User: What surface does this minibinder cover on its target, a CYTH domain-containing protein from a Bacilli bacterium?

Target: MSTHIEIEFKTLLTKSEYERVQEYFNLKEIDPKKQTNVYFDTDDYFLKQRHIIVRTRLKDGSIEFTIKMKRKKGNIEINQPISEQDFQNLVNNSIIPNGVVKVALNELNITTIKVKAELTTYRYEVNYHNCLIALDESYYGDKIDYELELEVPEYDYGQKVFRELLEMFSLPHRLAKPKAIRAVEYSQQKNPS

Starting binder: MMKEEAEREAERLIREYGLENADDAAFALMVELLEEAGGDDKKRRNAVAFYVRMLIYIEKEKQ

In silico complex, binder last:
């Protein structure tokens, strides 16, 4: 179980912009890290309406179950490890794993959540001026997105560093919805009711 | 039950810090409860439940 504040700035990229950043940091010499997110919500999208994200993330053979709640600046993330069996029970039988995320969902009067979207990201991470750059190539349905994220220790400092990054790479700031929201909305668009 | 205690604490935070700052005060209280819990899994889960209940109350008061 872990809890932290996430403060980040992000922009969508074109493929050529992604490649410029990748080249600058010499990232083609290494393999990116693969992570697969599964996003969950109620049938009436109770969590999305309240700016709450619930997901699993498979990375490096481990599965993390997360509830992410919006703050004025950044997000609060509450994470717990889960087993492959817990994951399969959640996905196949809607059984929420025991732990802190279930406790949070119970307080919201949520006892059942279902898969709404899946998104796979190939991520490079670069330490930069006490911040963490994530350079992402993400896949959901038949869509591919490219994105630069900057996770920062403090909002005002991070905003300055992010602005300098945009200038350094001649990037327009393309406001990005969270990956979860883009994946869910794309899935809804493909399967309208 | 923790619901009643969390709601009383949320009311106190609203009075002390104002409605716009009560969310951040509730988070700070959860951090304190997590530190007090140490390695005790049940106490950590209770701290999270307490925090979420406070947030629900504070959100309702904003409406």
């Amino acid at each position: 179980m872990s809890t932290h504040i996430e403060i980040e700035f992000k922009t969508l990229l074109t493929k050529s912009e992604y490649e410029r950043v990748q080249e600058y940091f010499n990232l083609k010499e290494i393999d990116p890290k693969k992570q697969t997110n599964v996003y969950f919500d109620t049938d009436d999208y109770f969590l999305k309406q309240r700016h709450i994200i619930v997901r699993t993330r498979l990375k490096d053979g481990s599965i993390e179950f997360t509830i992410k709640m919006k703050r004025k600046k950044g997000n609060i993330e509450i994470n717990q490890p889960i087993s492959e069996q817990d994951f399969q029970n959640l996905v196949n039988n809607s059984i929420i794993p025991n732990g802190v995320v279930k406790v949070a969902l119970n307080e919201l009067n949520i006892t059942t959540i279902k898969v709404k979207a899946e998104l796979t990201t190939y991520r490079y991470e670069v330490n930069y001026h006490n911040c963490l750059i994530a350079l992402d190539e993400s896949y959901y349905g038949d869509k591919i997105d490219y994105e630069l994220e900057l996770e920062v220790p403090e909002y005002d400092y991070g905003q300055k560093v992010f602005r300098e990054l945009l200038e350094m790479f001649s990037l327009p700031h393309r406001l990005a919805k969270p990956k979860a929201i883009r994946a869910v909305e794309y899935s809804q668009q493909k399967n309208p009711s | 039950m923790m619901k009643e205690e969390a709601e009383r604490e949320a009311e106190r935070l609203i009075r002390e810090y104002g409605l716009e700052n009560a969310d951040d005060a509730a988070f700070a209280l959860m951090v304190e409860l997590l530190e007090e819990a140490g390695g005790d899994d049940k106490k950590r889960r209770n701290a999270v439940a307490f925090y979420v209940r406070m947030l629900i109350y504070i959100e309702k008061e904003k409406q």

Model: It covers a largely hydrophobic patch of strands and helix. The binder's second helix lies against target I5 and I76, while its third meets M69, I78, V100, A104 and L108. Target R71, K72 and E107 offer charged partners. All structures and outcomes here are computed, with a predicted interface's score standing in for experiment.

User: What do the mutations E20V, L34I and R45S do?

Model: Predicted binding is about the same, so the starting design stays. Binder loop residue 20 keeps its backbone hydrogen bond to target K72. Binder I34 gives up target M1 and only grazes T3, while the short S45 trades contact with target G99 and V103 for a light touch on V100 and V103.

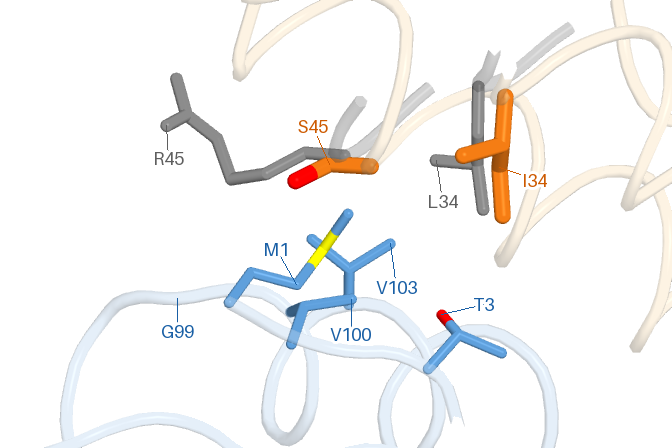
R45S and L34I, with old side chains gray, new ones orange, and target M1, T3, G99, V100 and V103 blue. The close-ups each come from a single predicted structure, whose polar contacts are dashed; some don't hold up in repeat predictions, and the text doesn't count them.

User: What about E32R?

Model: This candidate is predicted to bind far more tightly and becomes the current lead. Neither side chain at this second-helix position makes lasting contact with the target. Elsewhere, binder F27, M30 and L55 gain target H4, T3 and M69 respectively, while binder N21 loses its hydrogen bond to target K72. The charge reversal presumably acts indirectly.

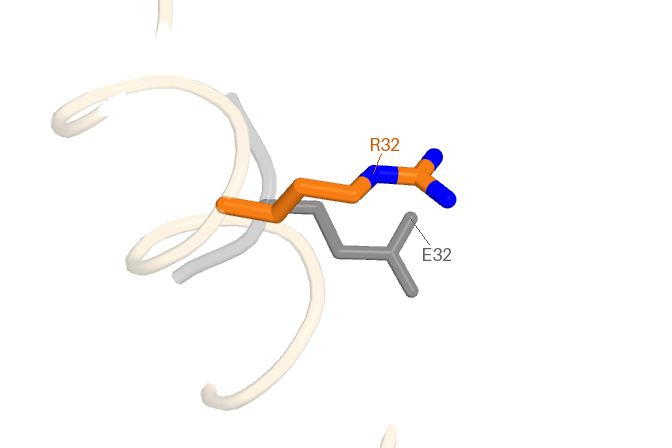
E32R, with no target residue near enough to draw.

User: And F27A with V31F?

Model: The pair is predicted to boost binding and is carried forward. Binder F27 lies against target H4, I5 and I76, whereas alanine keeps only I76. One helical turn along, F31 reaches all three plus target T3, where valine has no steady partner. Binder N21 also regains its hydrogen bond. The ring may cover the strands better from here, though neither mutation is tested alone.

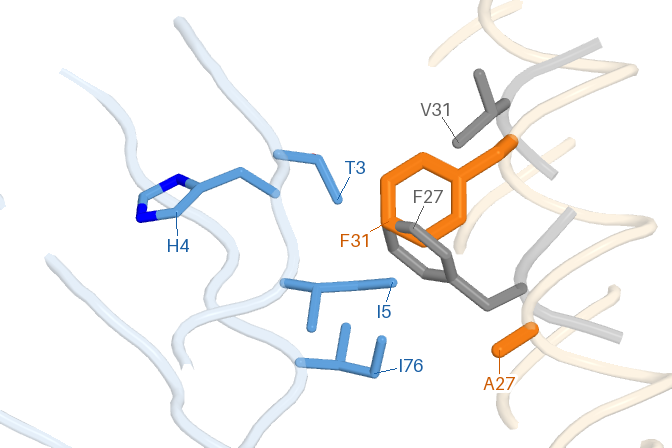
F27A and V31F beside target T3, H4, I5 and I76.

User: How does R45E fare?

Model: It is superior by the score and joins the current lead. In the binder's third helix, arginine contacts target V103, while glutamate contacts V100 too. No salt bridge appears, so the shorter side chain may simply fit these valines better.

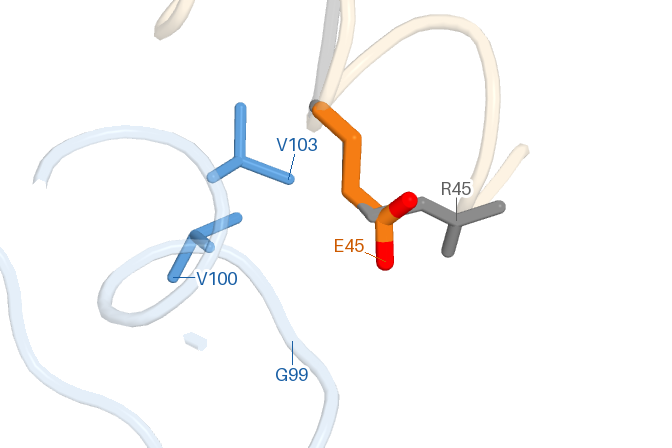
R45E near target G99, V100 and V103.

User: What happens with V52F?

Model: The score is essentially level, and V52 stays. This third-helix valine already touches target M69, A104, E107 and L108. Phenylalanine adds target I67, but binder Y51 loses target I76, so the extra bulk may just exchange one contact for another.

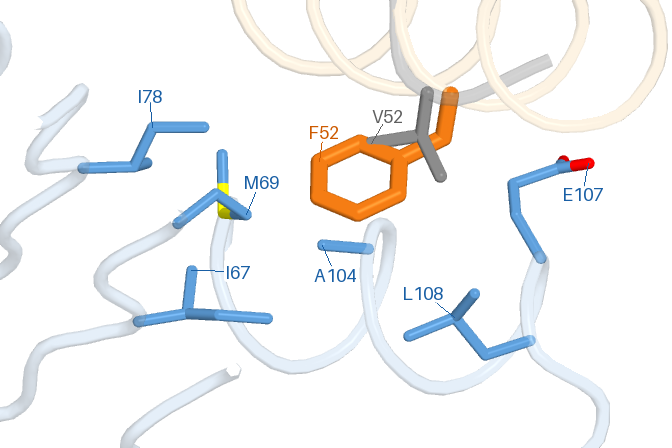
V52F among target I67, M69, I78, A104, E107 and L108.

User: And E20Q?

Model: Predicted binding hardly moves, so E20 remains. Either residue bonds to target K72 through the binder's backbone, which probably explains why removing the charge matters little.

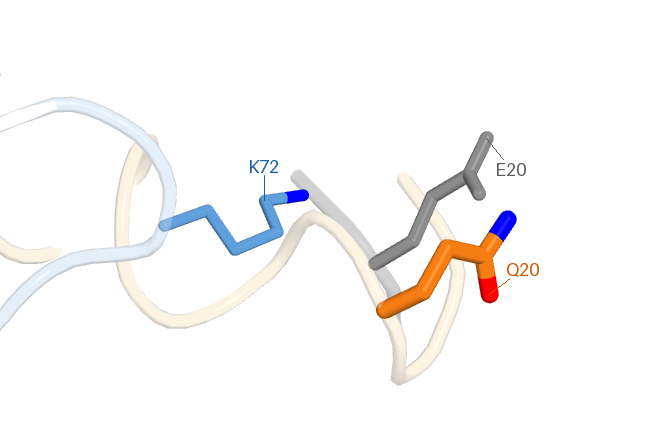
E20Q beside target K72.

User: What about V48L and V52L together?

Model: This candidate is predicted to bind far more weakly and is dropped. In the current lead, V48 nestles against target I78, V100 and A104, with V52 a turn away. With both leucines, the binder cannot be placed reliably. Crowding at 48 is plausible, since 52 accepts phenylalanine, but the effects are not separated.

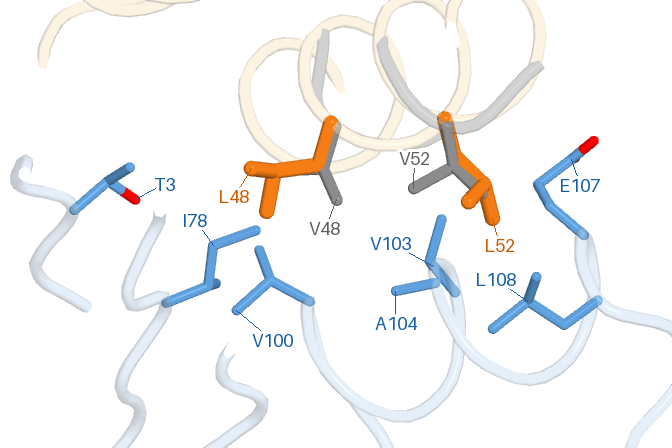
V48L and V52L laid onto the earlier pose, with target T3, I78, V100, V103, A104, E107 and L108.

User: What do M1F, D23H and R53Q do?

Model: They are predicted to diminish binding sharply, and none is kept. Binder residue 1 has no stable contact either way. Binder D23 only brushes target K72, whereas H23 touches target R71 and hydrogen-bonds to the K70 backbone. Binder Q53 replaces a salt bridge to target E107 with hydrogen bonds. Losing that charge pair may contribute, though binder E45 and V52 also lose target V100 and M69 respectively.

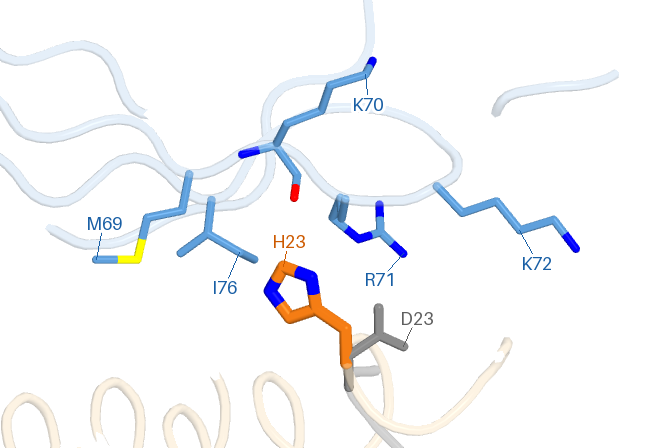
D23H near target M69, K70, R71, K72 and I76.

User: And R53Y alone?

Model: It is far inferior by the score, so R53 stays. Tyrosine rests against target V103 and E107 but cannot form the salt bridge. Binder K3 pairs with E107 instead, while binder A27, L34 and E45 each lose a contact. This suggests that a positive charge at 53 helps seat the binder.

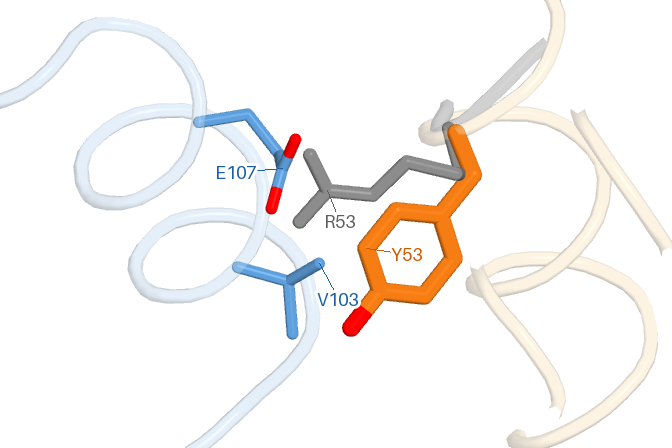
R53Y with target V103 and E107, the old binder laid onto the new pose.

User: How about F31L with I56V?

Model: The candidate scores about the same, leaving the current lead in place. Binder L31 keeps target T3 and I5 but loses H4 and I76. Binder I56 leans on target L108, whereas valine only skims it and E107. Smaller hydrophobic side chains seem tolerable here.

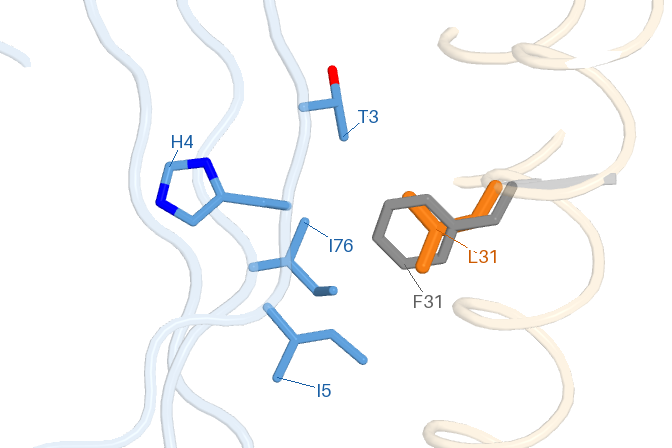
F31L beside target T3, H4, I5 and I76.

User: What does D24E change?

Model: Predicted binding is much the same, and D24 stays. Both acids form a salt bridge from the binder's second helix to target R71, which apparently accommodates either length, although binder A27 loses target I76.

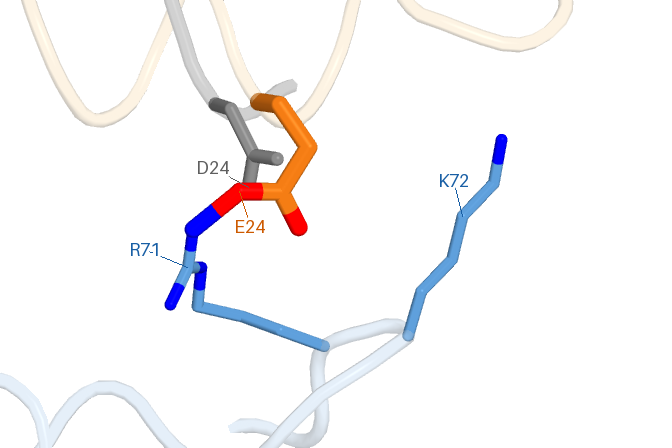
D24E near target R71 and K72.

User: And A27V, E45W and R53K?

Model: Together they are predicted to diminish binding greatly and are discarded. The original residues meet target I76, the V100 and V103 pair, and E107 respectively. The candidate has no dependable modelled placement, so contacts cannot identify the cause. Added bulk or lysine's shorter reach could each matter.

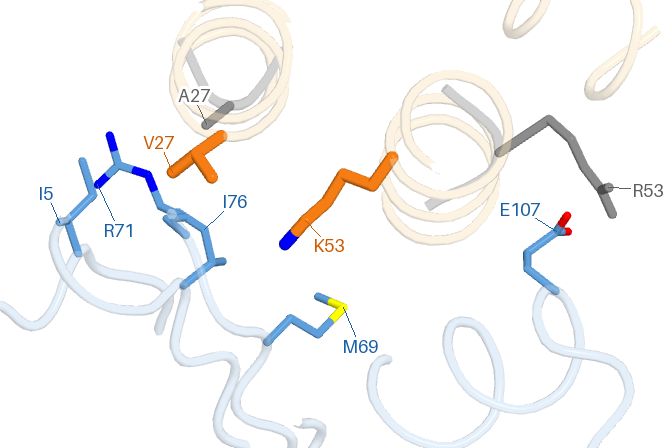
A27V and R53K laid onto the earlier pose, with target I5, M69, R71, I76 and E107.

User: What about D41T, R44Q and K60R?

Model: This candidate is predicted to bind more tightly and becomes the current lead. All three sit in the binder's third helix. Positions 41 and 60 have no persistent target contact before or after, and Q44 touches target M1 as arginine does. Elsewhere, binder M30, L34 and R53 gain packing against target I78, M1 and E107 respectively, while binder E45 loses target V100. The interface may settle more snugly, but no single mutation can be credited.

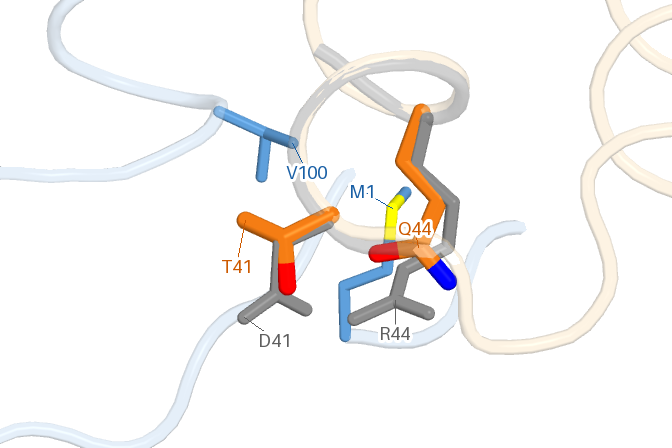
R44Q and D41T near target M1 and V100.

User: How do F31L and A49N fare?

Model: They are inferior by the score and are not kept. Binder L31 again loses target H4 and I76. Binder A49 sits against target E107, whereas asparagine hydrogen-bonds to it and touches V103. Since L31 is tolerated in an earlier candidate, N49 may be the cost, though the surrounding sequence also differs.

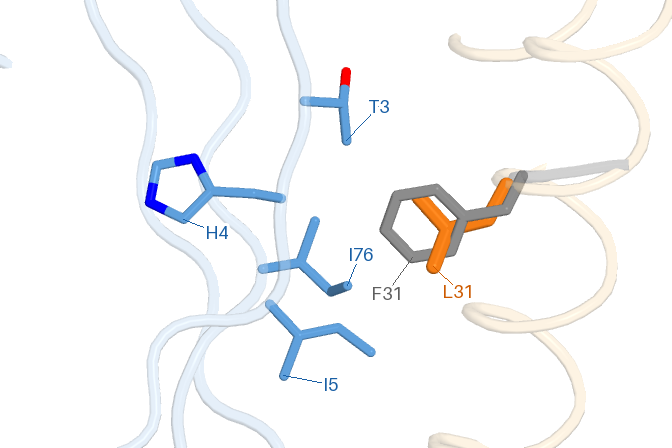
F31L with target T3, H4, I5 and I76.

User: And E20S, F31T and Q44M?

Model: This combination is predicted to bind more weakly, so the current lead stands. Binder S20 loses the backbone hydrogen bond to target K72, while M44 keeps contact with target M1. Small, polar T31 holds none of phenylalanine's contacts, and binder M30 replaces A27 against target I76. Uncovering the strands and loosening the loop could both contribute.

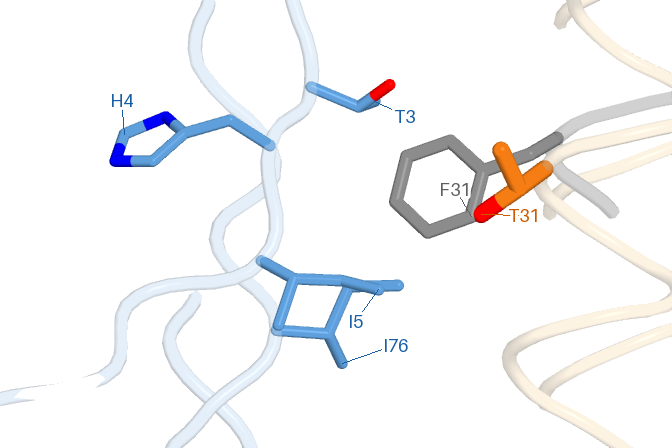
F31T near target T3, H4, I5 and I76.

User: Which design is best overall?

Model: The one carrying F27A, V31F, E32R, D41T, R44Q, R45E and K60R. It has a confidently modelled interface and is predicted to bind far more tightly than the start.

Final binder: MMKEEAEREAERLIREYGLENADDAAAALMFRLLEEAGGDTKKQENAVAFYVRMLIYIEREKQ

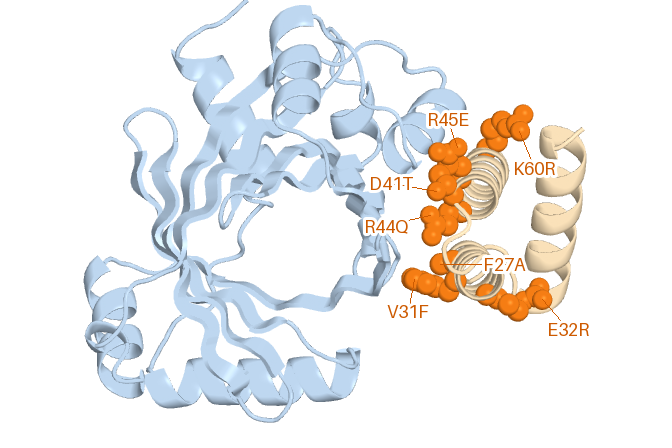
The final complex, with the target pale blue, the binder pale orange and mutated side chains as orange spheres.

User: What does this target want from a binder?

Model: The predictions favor a hydrophobic centre with charged anchors. On the binder's second helix, they favor F31 over target T3, H4, I5 and I76, paired with small A27, while M30 and L34 extend the cover. On its third, V48, A49, Y51, V52 and I56 meet the target's helix and neighbouring strands, and glutamate outscores arginine at 45.

For anchors, they favor binder R53 against target E107, an acid at binder 24 against target R71, and a binder loop that hydrogen-bonds to target K72. Binder R32 is strongly favored despite lacking a steady contact.

They argue against neutral replacements for binder R53 and against leucines at both 48 and 52. More tentatively, since these come in combinations, they disfavor a small polar residue at 31, asparagine at 49, and added bulk at 27 and 45. Extra contacts alone do not ensure tighter predicted binding.